# Side-chain changes in a nanobody against a PD(D/E)XK endonuclease domain-containing protein

The target is a PD(D/E)XK endonuclease domain-containing protein: MGENSQNTNLASEYYVLSMLYRIGADAYLTLGNKKSVDIVVVKGGETLTIDVKGLKGTTNFPIDNVNKQDEKHYLIFVSFLNNIADPGCLPEVYIVPSQALALEHEEIGNQSLMYQNPKGNRRVVQLSRLRKTYKRYKDKWEYFVESPIVL

The starting nanobody, numbered sequentially along its chain, is: QVQLVESVGGLVQPGDSLRLSCAASGPTVRIKVMAWFRQVPGKEREFVSHIVGEHVIKYADSVEGRFTISRDSAKRTVYLQMNTLAPEDTAAYYCAANLEVPSLLTKPEAYDSWGQGTLVTVSS

Predicted starting complex, target first:
């Protein structure tokens, strides 16, 4: 694990947390006591969970722990577009429900979403696929704040 | 046993808009999937749109860009906003629901509960 990999993970997690606070979400960074849950958001008496996936460049993100039955889990993909060291960088962000990824794996088969290597298969999603198939999830920060219409 | 009741459809002109709603009643169990199908007499039921959870949405190719599905989970209601209606959209529209997320969500057999259907006619 290189220093850039750890810095990318931390940068993406704190970027997401900062954005959530700026929009008024009730968000909390976890202490790392549960896999694939980096941030918790309390919204309308419900608890939402977030797995942040950071990418320095533009290729693909590893994914795990997607579940079509879990309405309350999200993956947030953050690409720094090879500009992570630029303080003015605006990362490209997709906020994708775990259900969406799980359902797509079922419908189109895992091979288009898998990276295979000698140590085993690993599910991935490419940034290009986020831009096309998942474009409706770009910058969907409003998922984490209550609607002005209550009840 | 979840019961589904669609709003009244209608007769509209080409290019018009119409909004359908479908309200669930019965046990307060969380409904994980709500969907719209349509049927032209003599043909099989055709997938129109579904919403899984709050935000996971799919449309049939024939309606994407013109129709919008949404839900209000507090009211246990799903909506279908139909814009730019054309005569080929004439059909009976059915609301469907499932308490769990099944496989093959574009197929009618995936759904446990169905509304009675409501007729939408777009004059030619």

Every structure and effect described here rests on computational prediction rather than measurement.

## P102→L + L105→T

This CDR3 pair is a predicted regression from the reference, the best design so far and initially the starting nanobody. Leucine at 102, like proline, only grazes the target. Binder L105 rests against target L103, which the shorter, polar threonine scarcely reaches, and binder K32 and V101 each lose a contact with target Q69. Reduced hydrophobic packing may contribute.

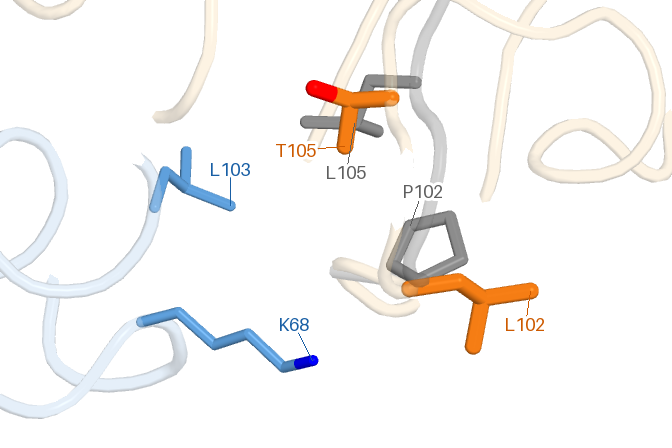
P102→L + L105→T near target K68 and L103, with old side chains gray, new ones orange and target residues blue. Each close-up shows one of several predicted models, with close polar atoms joined by dashes; the text counts only contacts that most of the models share.

## V52→Y + S103→F

This variant's predicted affinity sinks far below that of the reference. Binder V52 packs against target L103, and binder S103 hydrogen-bonds to target K68 and E106. Phenylalanine cannot make those bonds, and either ring could crowd the interface, but the variant has no reliable placement to confirm this.

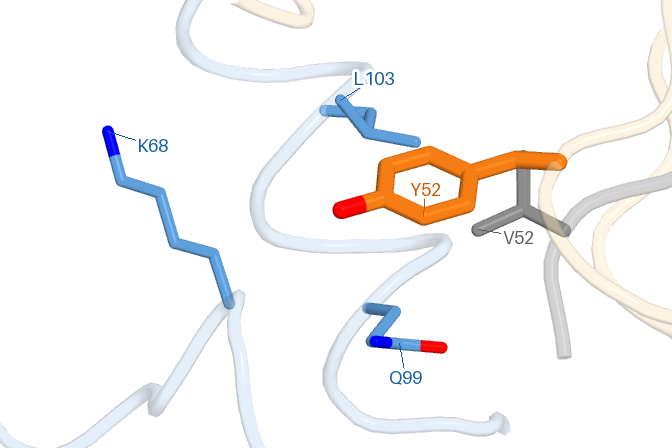
V52→Y beside target K68, Q99 and L103.

## K32→S + G53→R

Benchmarked against the reference, this variant ranks far lower for predicted binding. Binder K32 hydrogen-bonds to the backbone of target Q69, while G53 brushes target E71 and Q99. Serine may be too short and arginine too bulky, although the new contacts are uncertain.

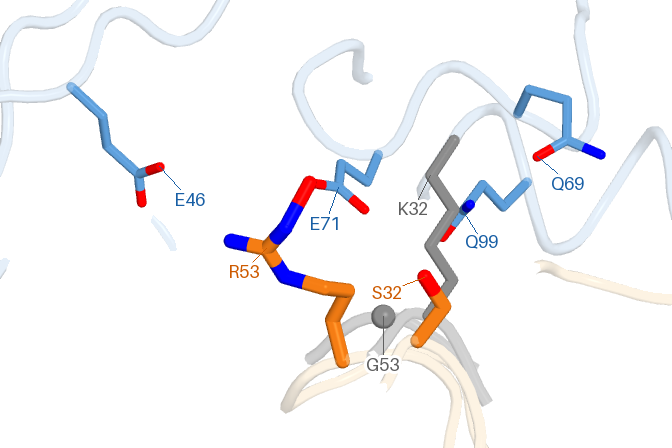
K32→S + G53→R with target E46, Q69, E71 and Q99.

## I57→D + V101→A

The predicted binding call is a large loss, with no dependable complex. Binder I57 lies against target R136, and V101 meets target K68 and Q69 through packing and backbone hydrogen bonds. Aspartate could complement the arginine's charge, but both changes remove nonpolar surface, and their effects cannot be separated.

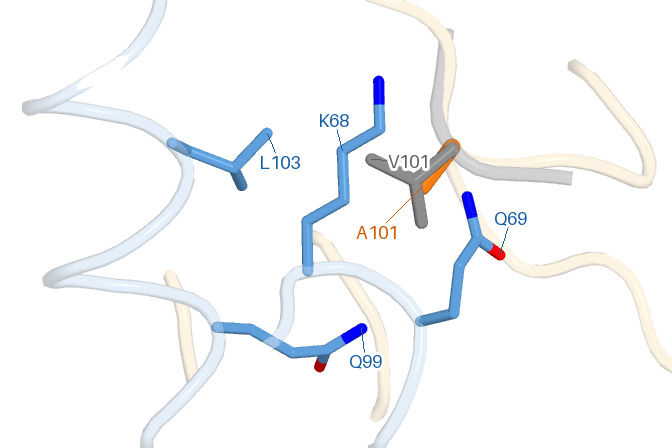
V101→A among target K68, Q69, Q99 and L103.

## I57→E + L104→N

This pair is a predicted improvement on the reference. Binder E57 replaces packing against target R136 with a salt bridge, although V56 loses its contact with target Q99. Position 104 has no consistent partner before or after. Charge pairing is the likelier explanation, but neither change is tested alone. Both are carried forward in the new reference.

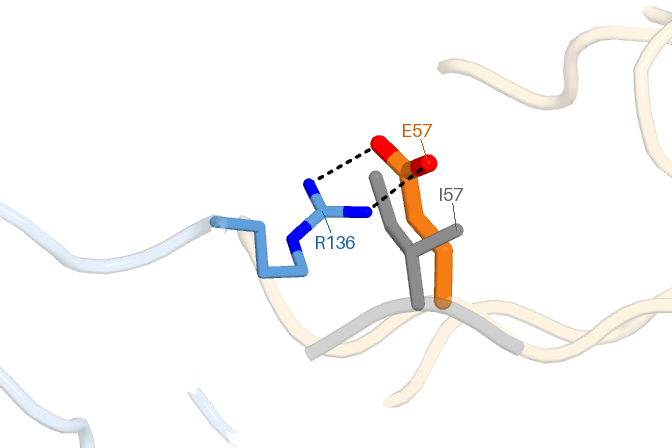
I57→E beside target R136.

## V101→A + S103→P

The variant's expected affinity falls far below that of the reference, and its placement is unresolved. In the reference, V101 packs against target K68 and Q69, while S103 now only skims target K68 and E106. Alanine offers less packing surface, and proline may distort CDR3. This second loss involving V101→A casts suspicion on it without isolating it.

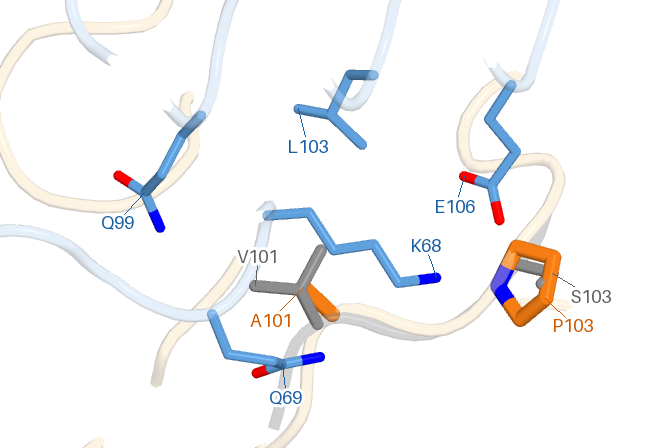
V101→A + S103→P near target K68, Q69 and E106.

## V56→W + V101→L

Compared with the reference, this variant ranks much lower for modelled binding. Binder V56 sits against target P97 and A100, and V101 against target K68 and Q69. Both replacements are hydrophobic but larger, suggesting limited room at one site or both, though no credible complex emerges to show a clash.

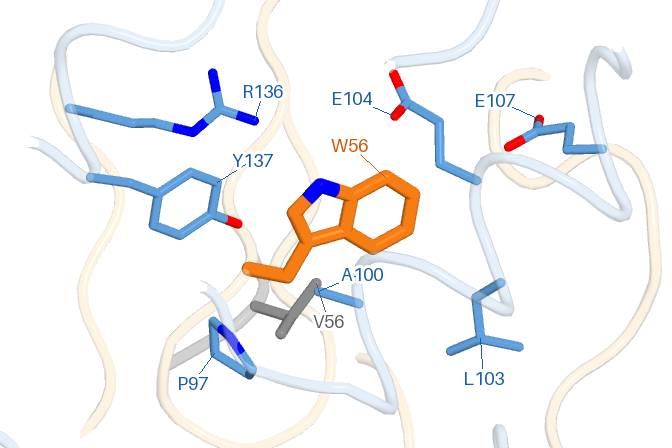
V56→W with target P97, A100, L103 and their neighbours.

## K32→V + K58→N

The computed call for binding is a large loss. Binder K32 bonds to the backbone of target Q69 and leans on target E71, while K58 forms a salt bridge with target E107. The variant's contacts cannot be assigned, but removing two long, positive side chains beside acidic residues is plausibly costly.

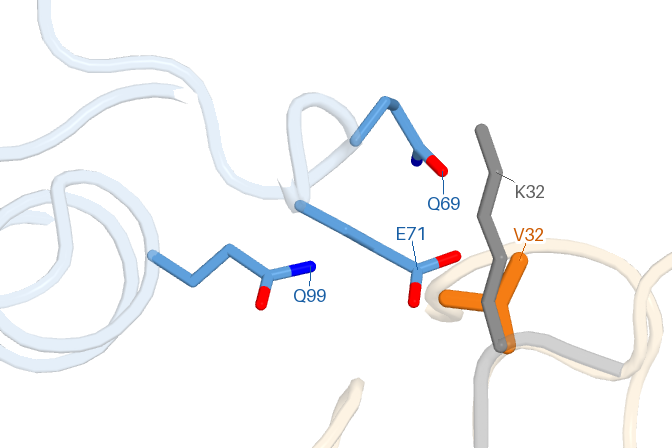
K32→V, laid onto the earlier design's pose, near target Q69, E71 and Q99.

## R30→Y + E100→D

The prediction for this pair is an improvement on the reference. In CDR1, Y30 keeps the arginine's packing against target E71 but gives up its salt bridge, and binder K32 gains one with that same glutamate. D100, like E100, only brushes target Q69. Aromatic packing beside a lysine charge partner may suit E71 better, though D100 could also contribute. Both changes join the reference.

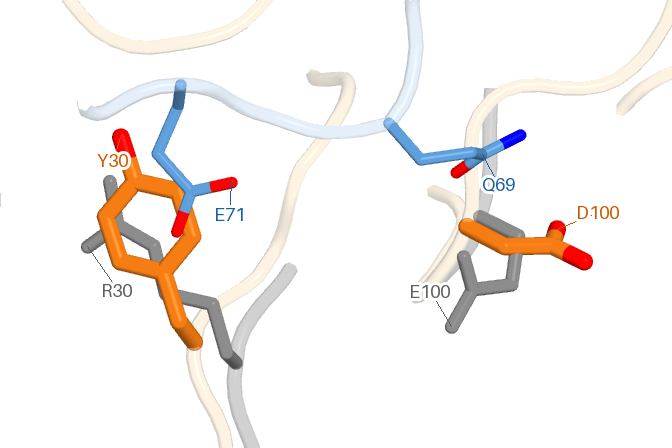
R30→Y + E100→D with target Q69 and E71.

## H55→P + E57→I

Predicted affinity drops far below that of the reference, leaving no trustworthy pose. Binder H55 hydrogen-bonds to target Y74 and packs against it and target Y143, while E57 pairs with target R136. Proline lacks histidine's hydrogen-bonding ring and isoleucine lacks a charge, so CDR2 probably loses two anchors.

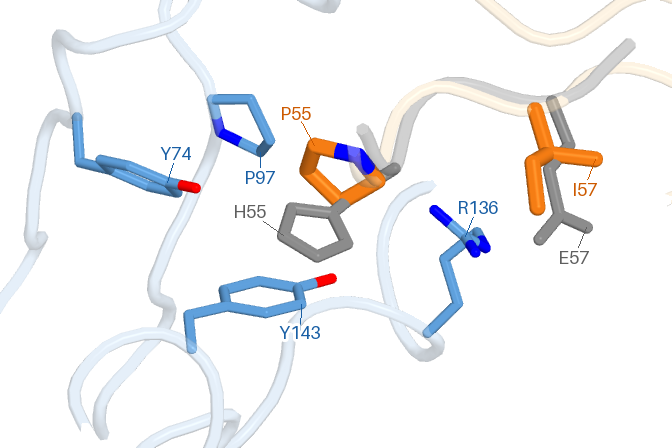
H55→P + E57→I with target Y74, P97, R136 and Y143.

## H55→Y + V56→L

Set against the reference, this variant ranks far lower for predicted binding. Binder H55 fits against target Y74 and Y143, and V56 against target P97 and A100. The changes preserve aromatic and aliphatic character while adding bulk. The new geometry is unknown, but shape appears to matter beyond chemical class.

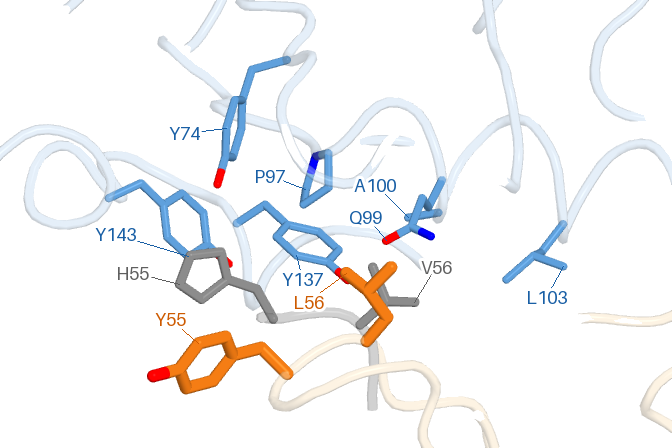
H55→Y + V56→L near target Y74, P97, A100 and Y143.

## V101→E + L105→I

The binding prediction is a large loss, without a settled pose. Binder L105 has only marginal contact with target L103, whereas V101 packs and hydrogen-bonds against target K68 and Q69. Glutamate might seem a good partner for that lysine, but a charge may be poorly tolerated where valine sits snugly. Isoleucine's share is unknown.

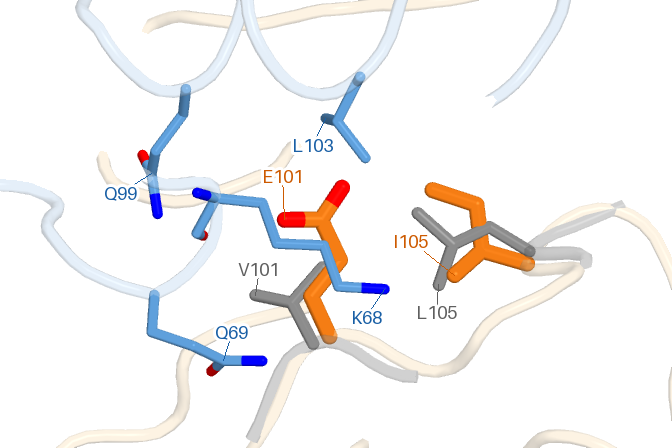
V101→E + L105→I, laid onto the earlier design's pose, with target K68, Q69, Q99 and L103.

## G53→R + S103→N

This variant's modelled affinity lies far below that of the reference. Binder G53 only grazes target E71 and Q99, as S103 does target K68 and E106. These light contacts do not explain the loss, and the variant cannot be placed reliably. Arginine may simply lack room.

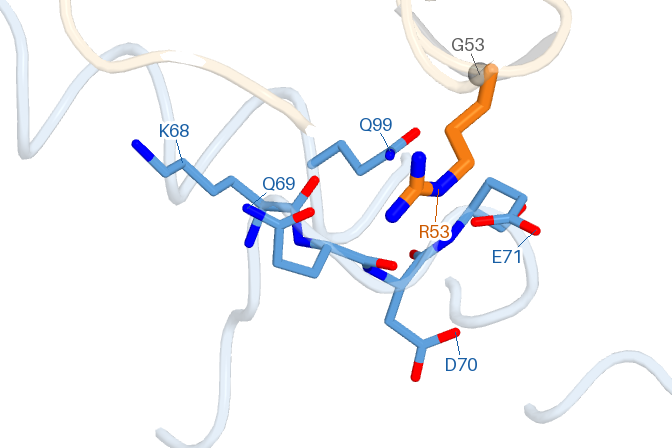
G53→R, laid onto the earlier design's pose, near target K68 to E71 and Q99.

## G53→L + D100→Q

Relative to the reference, this variant ranks much lower for computed binding, and its pose is indeterminate. Binder G53 skims target E71 and Q99, and D100 skims target Q69. Both charged and nonpolar replacements of G53 now accompany large losses, suggesting a need for glycine's size or backbone freedom.

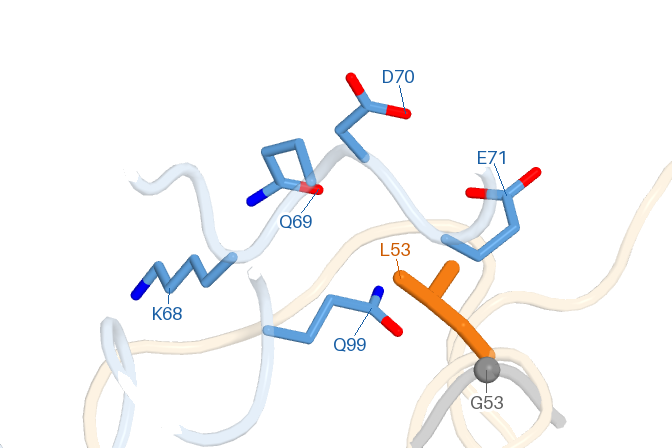
G53→L, laid onto the earlier design's pose, near target K68 to E71 and Q99.

## H55→S + V101→P

The expected effect on binding is a large loss. Serine is probably too small to reproduce the packing of binder H55 against target Y74 and Y143. Proline lacks an amide hydrogen and could disrupt the backbone bonds between V101 and target K68 and Q69. No firm complex is available to test either inference.

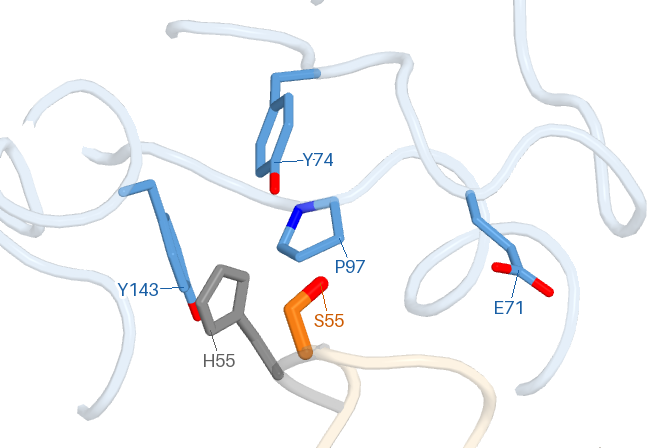
H55→S among target E71, Y74, P97 and Y143.

## Y59→S + L105→W

This pair is a predicted regression from the reference. Binder position 59 has no consistent target contact either way. W105 trades a glancing contact with target L103 for packing against target E107, and binder S103 gains hydrogen bonds to target K68 and E106. However, binder H55 loses its bond to target Y74, and V101 its backbone bond to target K68, which may outweigh those gains.

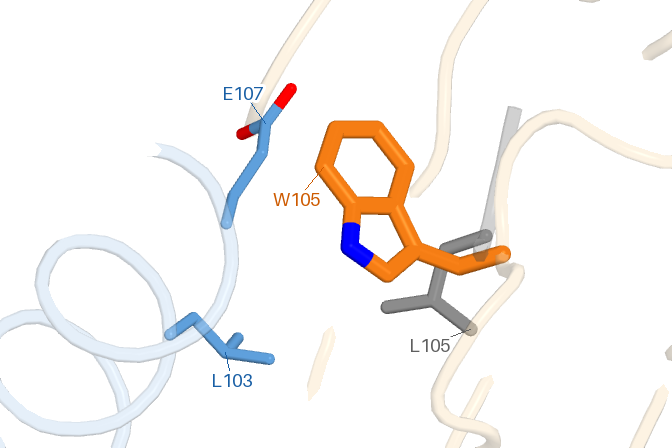
L105→W beside target L103 and E107.

## R30→Y + I57→E + E100→D + L104→N

The best design overall carries these four changes, ranks far above the start for predicted binding, and has a confidently modelled interface.

Its sequence is: QVQLVESVGGLVQPGDSLRLSCAASGPTVYIKVMAWFRQVPGKEREFVSHIVGEHVEKYADSVEGRFTISRDSAKRTVYLQMNTLAPEDTAAYYCAANLDVPSNLTKPEAYDSWGQGTLVTVSS

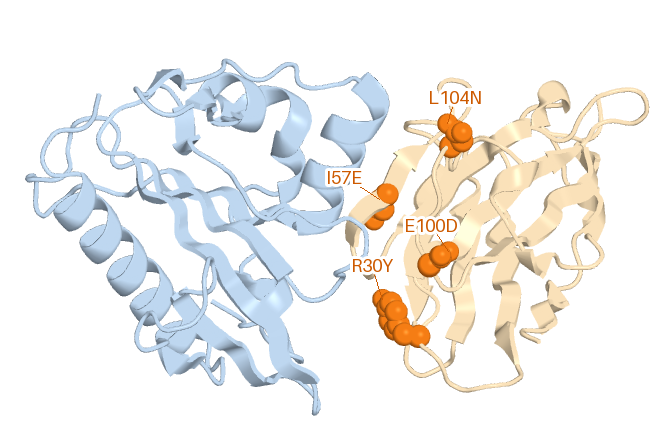
The final complex, with the target pale blue, the binder pale orange and side chains that differ from the start as orange spheres.

The predictions favor a binder that matches the target's charges: K32 opposite target E71, E57 opposite target R136, and K58 opposite target E107. Binder K32 also reaches the backbone of target Q69, while Y30 supplies packing against target E71. Histidine suits position 55, where it engages target Y74 and Y143.

Elsewhere they favor compact hydrophobic side chains: V52 against target Q99 and L103, V56 against target P97 and A100, and V101 against target K68 and Q69, with its backbone hydrogen bonds intact.

Because every change is tested in a pair, these preferences remain inferences. With that caveat, the predictions argue against adding bulk at binder positions 52, 53 and 56, replacing H55 or V101, removing the two lysines, or introducing proline at contact positions.